# Designing a minibinder for a Treponema putidum glutaredoxin

The surface this binder covers is mostly loops: a cysteine-containing turn, a hydrophobic stretch around a tryptophan and, off to one side, a cluster of glutamates on a helix. It belongs to a glutaredoxin family protein from Treponema putidum. All structures and binding effects here are computed, not measured.

Target sequence: MKFDMDKIRIEVYTMTTCPHCPPVKAYCEDLPCSKVFFDETDPQFEERAKKLGVEWVPVVFVFSDKGERLGKYSSVEELKEAGF

Starting binder, 89 residues: QSELERRLEKVLDRYIEEYAAGMTLSDKGRKNMVRIALEHFLRMMKEGKVESEEKGRKELKRFFYRRFGGADMSEENWKEFFNDLLKAL

Structure prediction before any mutation:
């Protein structure tokens, strides 16, 4: 496994208008790591997305426990390839 | 940018405008999808993956779902998309 699930935190960005976001969201909900989910109903969504350079959803960012960005993935297939 | 690349980019731009609806945060994001898709299609050509319509169409669809997480399009739309790319060659 590429990541230590006890030492990472993921941020999952989706939009309610995105038909492929639900499968990624559901997959991430079952992962045994710290996680938070953001979509455009959050008033800070655009600011958060801009700071991370989000250009489309779905996208999952992986952070270390010190806040270092370790990965960026946009599909269940990419997550599985990365060891999730 | 070559003449071939411009023709392919025009087709990609048209289909990705619809494909990416509801998924992109800006026009810049959509344009980056077009650039990434162009690079992938050119790689498919170099690797001989566009010679079979069925295999080429399935690879294009797989790439979009893997790379972008994608909005769903009908099988008919994927066929039209791939065939329009072939016509631009």
């Amino acid at each position: 496994m590429k990541f230590d699930m006890d030492k990472i935190r993921i941020e999952v960005y989706t939009m309610t208008t995105c038909p492929h976001c639900p499968p990624v969201k559901a997959y991430c909900e079952d992962l045994p790591c710290s996680k938070v989910f953001f979509d455009e109903t959050d008033p800070q969504f655009e600011e958060r997305a801009k700071k991370l350079g989000v250009e489309w959803v779905p996208v999952v960012f992986v952070f270390s426990d010190k806040g270092e960005r370790l990965g960026k993935y946009s599909s269940v297939e990419e997550l599985k390839e990365a060891g999730f | 940018q070559s003449e071939l690349e411009r023709r392919l980019e025009k087709v990609l731009d048209r289909y990705i405008e619809e494909y990416a609806a509801g998924m992109t945060l800006s026009d810049k994001g959509r344009k980056n999808m077009v650039r990434i898709a162009l690079e992938h299609f050119l790689r498919m050509m170099k690797e001989g993956k566009v010679e079979s319509e069925e295999k080429g169409r399935k690879e294009l669809k797989r790439f979009f779902y893997r790379r972008f997480g994608g909005a769903d399009m009908s099988e008919e739309n994927w066929k039209e998309f791939f065939n329009d790319l072939l016509k631009a060659l």

At the outset, the binder's M23 and L25 form backbone hydrogen bonds with the target's V57 and E55. The binder's M33, I36, R67 and F68 gather around the target's W56, while its R62 and R66 face the glutamates. Every change is made in the binder, starting from the best design so far, called the parent sequence.

Round 1. The variant with L25->Q, K28->R and F68->G is predicted to bind much less tightly than the parent sequence. No reliable pose emerges, so the new contacts are unknown. The binder's L25 and F68 both lay against the target's W56, and losing these hydrophobic side chains is a plausible cause. The parent stays.

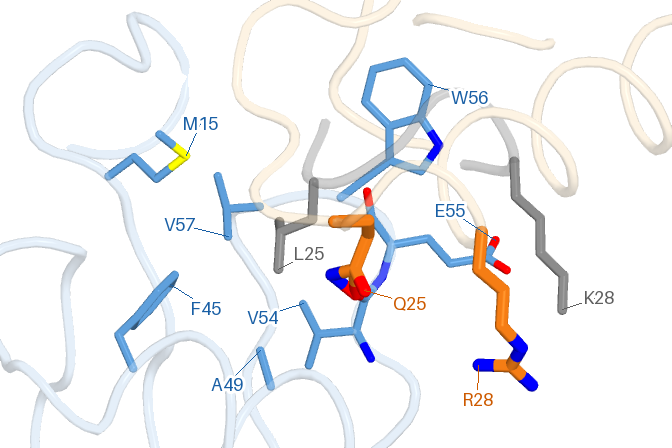
L25->Q and K28->R near the target's M15, V54, E55 and W56, with old side chains gray, new ones orange and target residues blue. Dashes in these pictures mark polar contacts in a single prediction; a bond that most other predictions lack is treated as absent in the text.

Round 2. Grafting G69->S onto the parent sequence improves its predicted grip. Glycine, in a binder loop, only grazed the target's H20, P58 and S74. Serine rests against the target's P58 and S75, apparently filling a small gap. The change is kept.

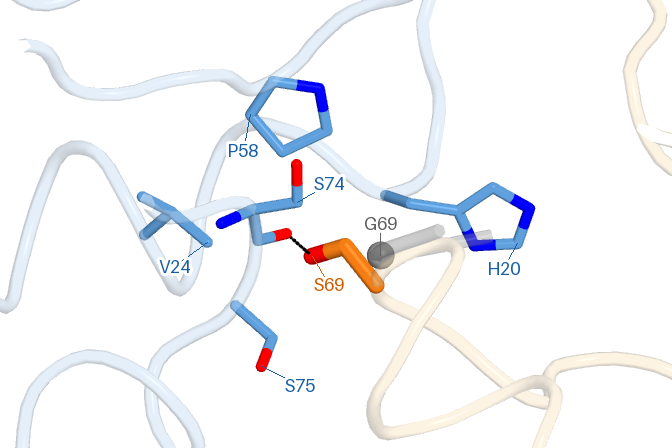
G69->S with the target's H20, P58, S74 and S75.

Round 3. Following L25->I, the binder is expected to bind far less tightly, and the change is dropped. Leucine sat against the target's M15, V54 and W56, whereas the isoleucine variant has no dependable pose. Both residues are hydrophobic and equal in size, so shape probably matters here.

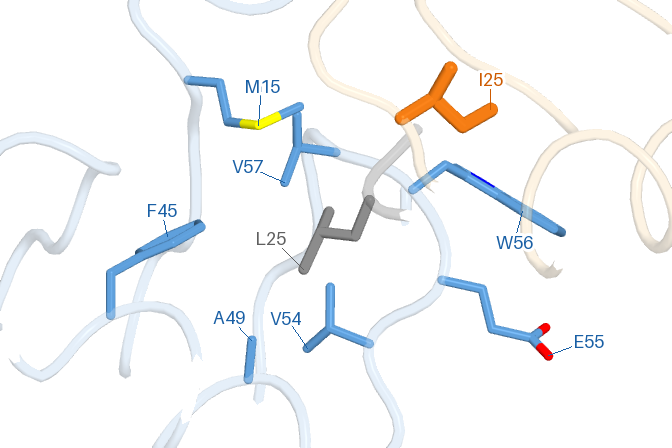
L25->I, laid onto the parent's pose, with the target's M15, V54 and W56.

Round 4. Adding T24->I and R67->K should make binding tighter in the model, and both are kept. The binder's position 24 hardly meets the target either way. In helix 3, R67 lay on the target's W56, while K67 forms a salt bridge with the target's E78. The binder also gains packing from L25 to the target's V57 and from Y65 to its H20, though S69 leaves the target's S75. The new charge pair may help, but neither change is tested alone.

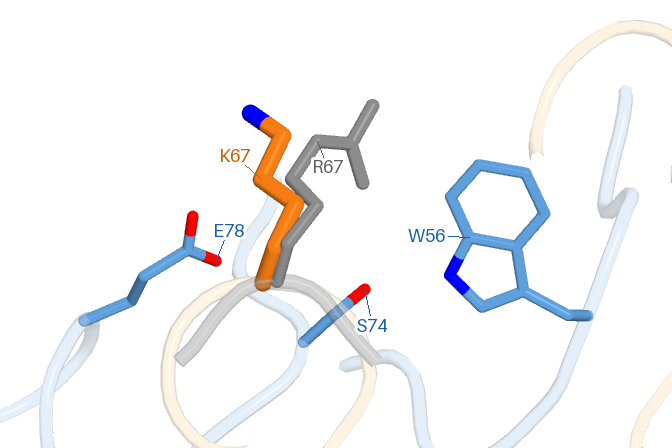
R67->K with the target's W56, S74 and E78.

Round 5. The thing to know about R6->K, M23->Q and D72->N is that together they strengthen the predicted interaction. The binder's position 6 makes no lasting contact. Q23 keeps methionine's backbone bond to the target's V57 and its packing on C18, and now packs on V57 too. N72 settles against the target's P19, where aspartate only brushed H20. Either loop change could be responsible, and all three carry forward.

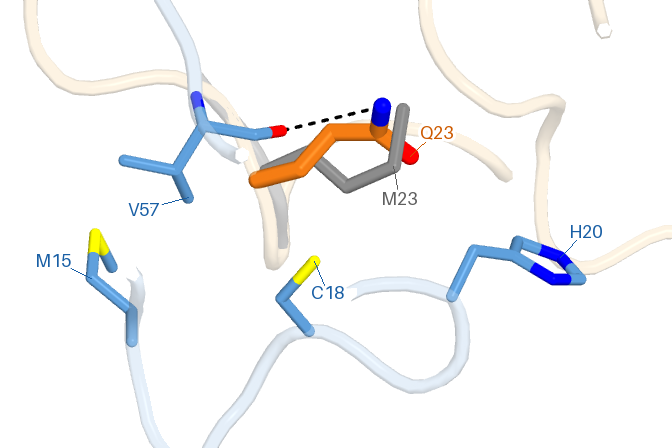
M23->Q with the target's M15, C18, H20 and V57.

Round 6. Taken alone, the L25->H variant is predicted to bind much less tightly than the parent sequence. By now the binder's leucine nestles among the target's M15, F45, V54, E55, W56 and V57. Histidine keeps the backbone bond to E55 and reaches the target's E46 and A49, but abandons M15, F45, W56 and V57. Its new hydrogen bond to E46 seems a poor trade for that packing, and leucine stays.

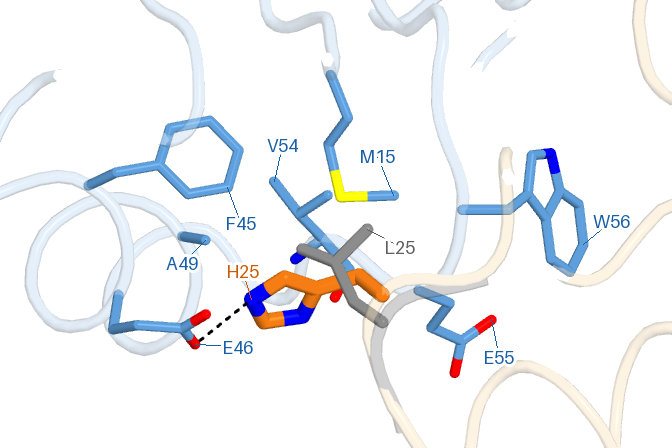
L25->H with the target's M15, F45, E46, A49 and W56.

Round 7. Grafting on K28->Y and F68->Y loosens the modelled grip, so neither is kept. The binder's Y28 leans on the target's E55, which lysine scarcely reached. Y68 still meets the target's W56, but the binder's I36 loses touch with it. The added hydroxyl may disturb the packing around the tryptophan, although Y28 could be involved too.

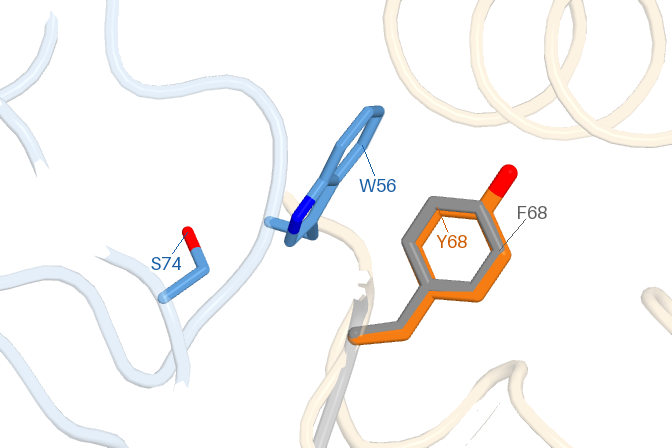
F68->Y with the target's W56 and S74.

Round 8. Following G22->P, Q23->M and R66->K, predicted binding is weaker, and the parent stands. Proline, which has no backbone NH, loses the hydrogen bond that the binder's G22 made to the target's T17. M23 packs on the target's H20 in place of V57. K66 keeps a salt bridge to the target's E81 but loses the one to E78. New hydrogen bonds from the binder's S69 and N72 to H20 apparently fail to compensate.

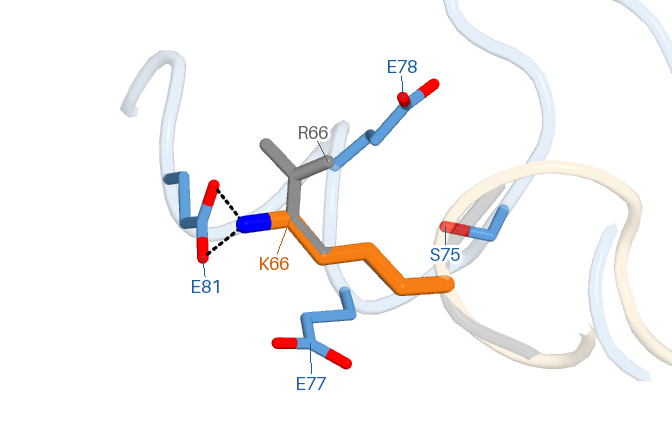
R66->K with the target's S75, E77, E78 and E81.

Round 9. Adding I24->L and F68->H should make binding far weaker, by the model's account, and both are discarded. The complex has no trustworthy pose. Since the binder's I24 was only marginally in contact, the likelier cause is swapping F68, a partner of the target's W56, for a smaller, more polar ring.

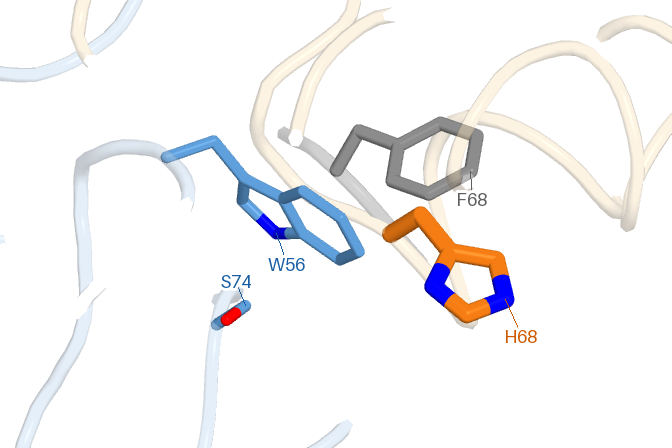
F68->H, laid onto the parent's pose, with the target's W56 and S74.

Round 10. The pair L25->I and M33->I sharply weakens the predicted interaction and is set aside. In helix 2, the binder's I33 packs on the target's W56 just as methionine did. I25, however, loses the target's M15 and W56. As in round 3, a side chain that branches next to the backbone seems to fit poorly.

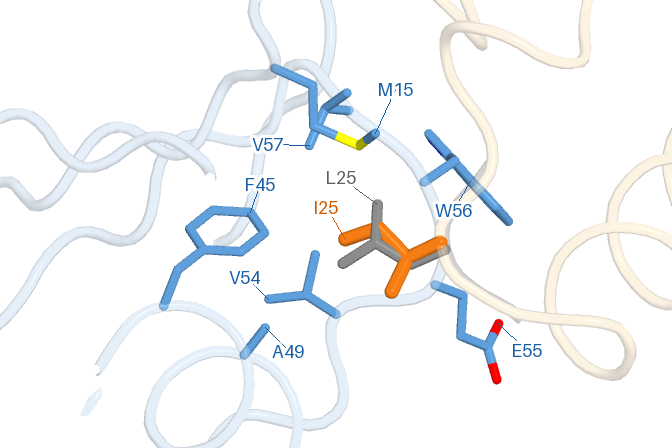
L25->I with the target's M15, F45, V54, W56 and V57.

Round 11. Taken alone, the L25->G variant is expected to bind far less tightly, and the parent is unchanged. No convincing pose is found. Glycine could in principle keep the backbone bond to the target's E55, which suggests that leucine's side chain is what anchors this binder loop.

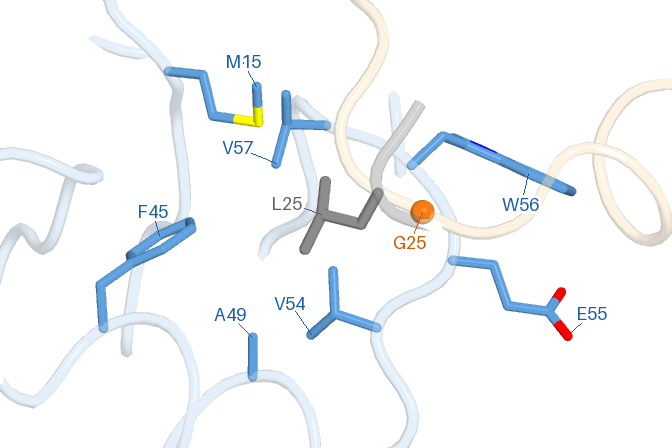
L25->G, laid onto the parent's pose, with the target's M15, F45, V54 and E55.

Round 12. Grafting on N32->D, R66->I and K67->L greatly loosens the predicted grip, and none is kept. The binder's N32 hydrogen-bonded to the target's E55, where aspartate now puts like charges together. I66 and L67 give up their salt bridges to the target's glutamates, and the binder's F68 leaves W56. Despite a new bridge from the binder's K28 to E55, the charges probably suit this acidic surface much less well.

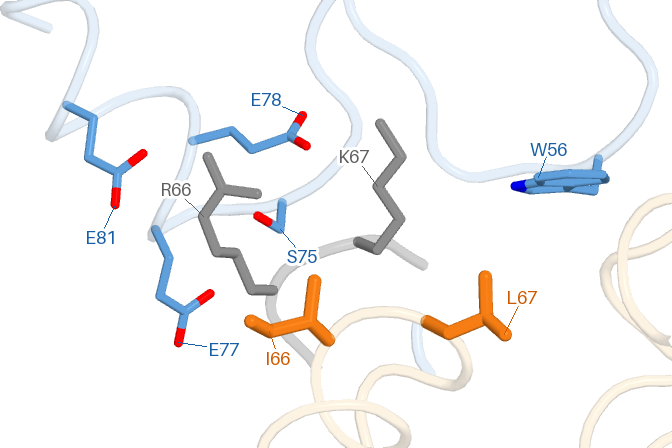
R66->I and K67->L with the target's W56, E77, E78 and E81.

Round 13. Following G22->P, Q23->M and S69->G, the binder is expected to hold on much more weakly, so the parent stays. The first two changes shift contacts as in round 8. Glycine at 69 also forfeits serine's packing on the target's P58 and its hydrogen bond to the target's S74 backbone. That fits the value of serine seen in round 2.

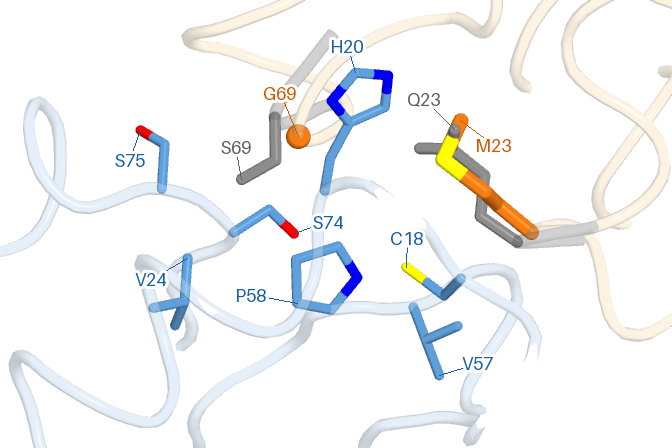
Q23->M and S69->G with the target's C18, H20, V57, P58 and S74.

Round 14. Adding N32->L, R66->Q and A71->E should make computed binding much weaker, and all are dropped. The binder's L32 trades a hydrogen bond to the target's E55 for packing on W56. Q66 hydrogen-bonds to the target's E81 but, being neutral, forms no salt bridges. E71 keeps alanine's backbone bond to the target's H20, while the binder's Y65 and N72 lose their packing. The missing charge at 66 is one likely contributor.

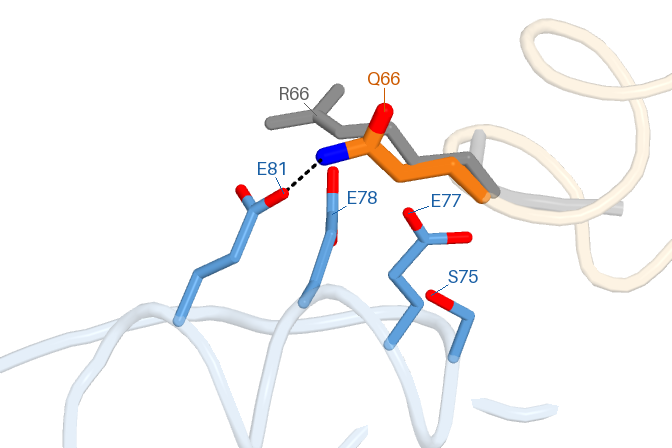
R66->Q with the target's S75, E77, E78 and E81.

Round 15. The trio E18->K, A20->M and M33->V strengthens the predicted interaction and enters the parent sequence. The binder's positions 18 and 20, in helix 1, have no steady contact before or after, and V33 meets the target's W56 as methionine did. The binder's R66 gains a salt bridge to the target's E77, but the contacts don't reveal which change helps.

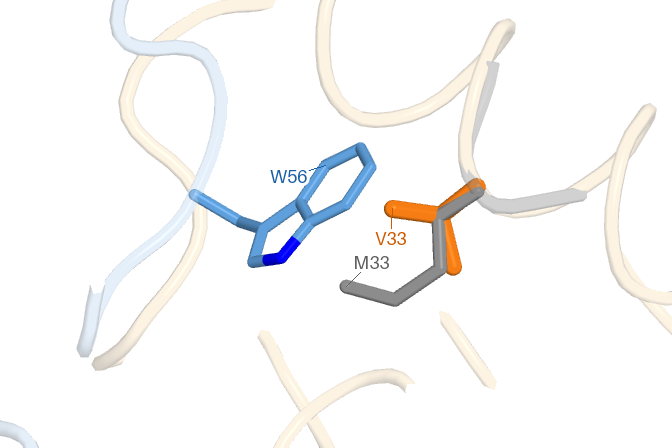
M33->V with the target's W56.

Round 16. The variant with L25->I, A71->V and N72->D is predicted to bind less tightly than the parent sequence, and is not kept. The binder's V71 and D72 preserve the contacts with the target's H20 and P19. I25 loses the target's W56 and V57, again suggesting a poorer fit than leucine, though the drop is milder this time.

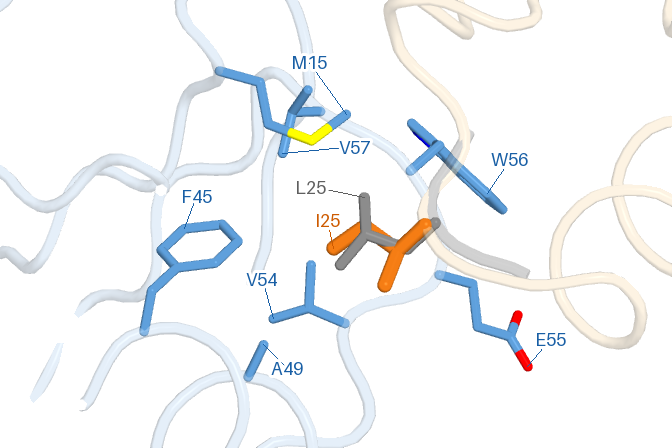
L25->I with the target's M15, F45, V54, W56 and V57.

Round 17. Grafting on Q23->Y, L25->V and K28->Y loosens the modelled grip considerably, so the parent stands. The binder's Y23 spreads over the target's C18, P19 and H20, and Y28 meets its E55. The shorter V25 no longer reaches the target's F45 or V57, and the binder's A71 loses its backbone bond to H20. The tyrosines' added contacts seem not to offset those losses.

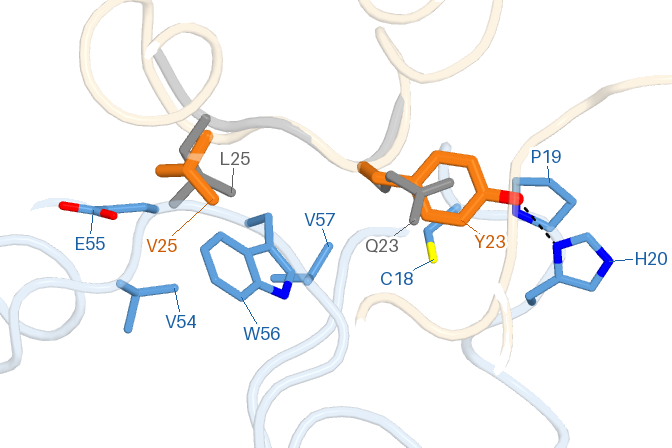
L25->V and Q23->Y with the target's C18, P19, H20, V54 and V57.

Round 18. Following S26->Y, N32->D and R62->Q, predicted binding is far weaker, with no reliable pose, and none is carried on. The binder's S26 only skimmed the target's E55, but N32 hydrogen-bonded to it and R62 paired with the target's E77. Added negative charge, lost positive charge and tyrosine's bulk could each contribute.

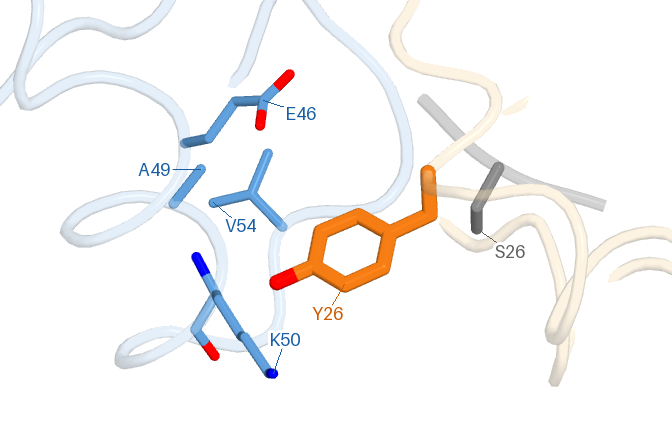
S26->Y with the target's E46, A49, K50 and V54.

Round 19. Adding G29->N, R66->Y and G70->T should make modelled binding much weaker, and the parent remains. The binder's N29 and T70 pack on the target's E55 and H20, which the glycines hardly touched. Y66 lies along the target's glutamates and hydrogen-bonds to E81, but arginine's salt bridges are gone. The binder's R62 also loses the target's E77, and L25 slips off F45 and V57. These losses probably outweigh the new packing.

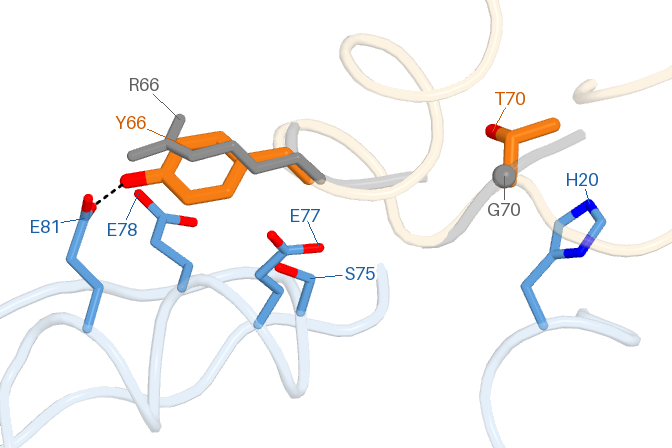
R66->Y and G70->T with the target's H20, E77, E78 and E81.

The best design is the one from round 15, which has a confident modelled interface and is predicted to bind far better than the start. It carries R6->K, E18->K, A20->M, M23->Q, T24->I, M33->V, R67->K, G69->S and D72->N.

Final binder: QSELEKRLEKVLDRYIEKYMAGQILSDKGRKNVVRIALEHFLRMMKEGKVESEEKGRKELKRFFYRKFSGANMSEENWKEFFNDLLKAL

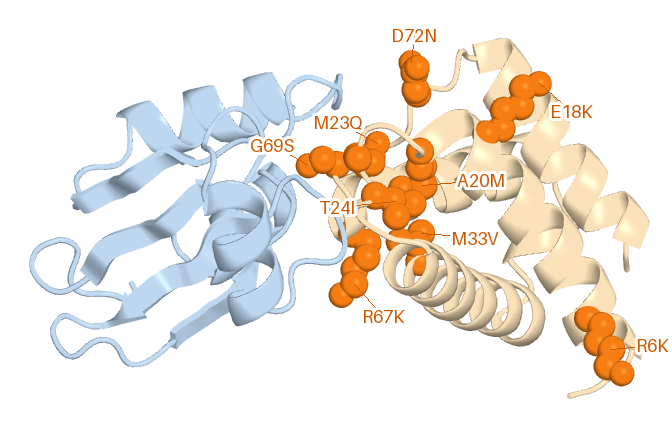
The final complex, with the target pale blue, the binder pale orange and side chains that differ from the start as orange spheres.

So what does this target want? The predictions favor leucine at binder position 25, tucked among the target's M15, F45, V54, W56 and V57. Every variant that replaces it fares worse, even with isoleucine. Backbone hydrogen bonds from the binder's G22, Q23 and L25 hold that loop to the target's T17, V57 and E55. Around the target's W56, the predictions favor hydrophobic side chains at binder positions 33, 36 and 68, with phenylalanine at 68.

They also favor positive charge at binder positions 62, 66 and 67, facing the target's E77, E78 and E81, with arginine at 66. A neutral asparagine suits binder position 32 beside the target's E55, and serine suits 69 beside its P58 and S74. The things to avoid are proline at 22, acid at 32, an uncharged residue at 66 and a polar ring at 68, though these are all seen only alongside other changes. The preferences for L25 and S69 are the firmest, because single changes support them.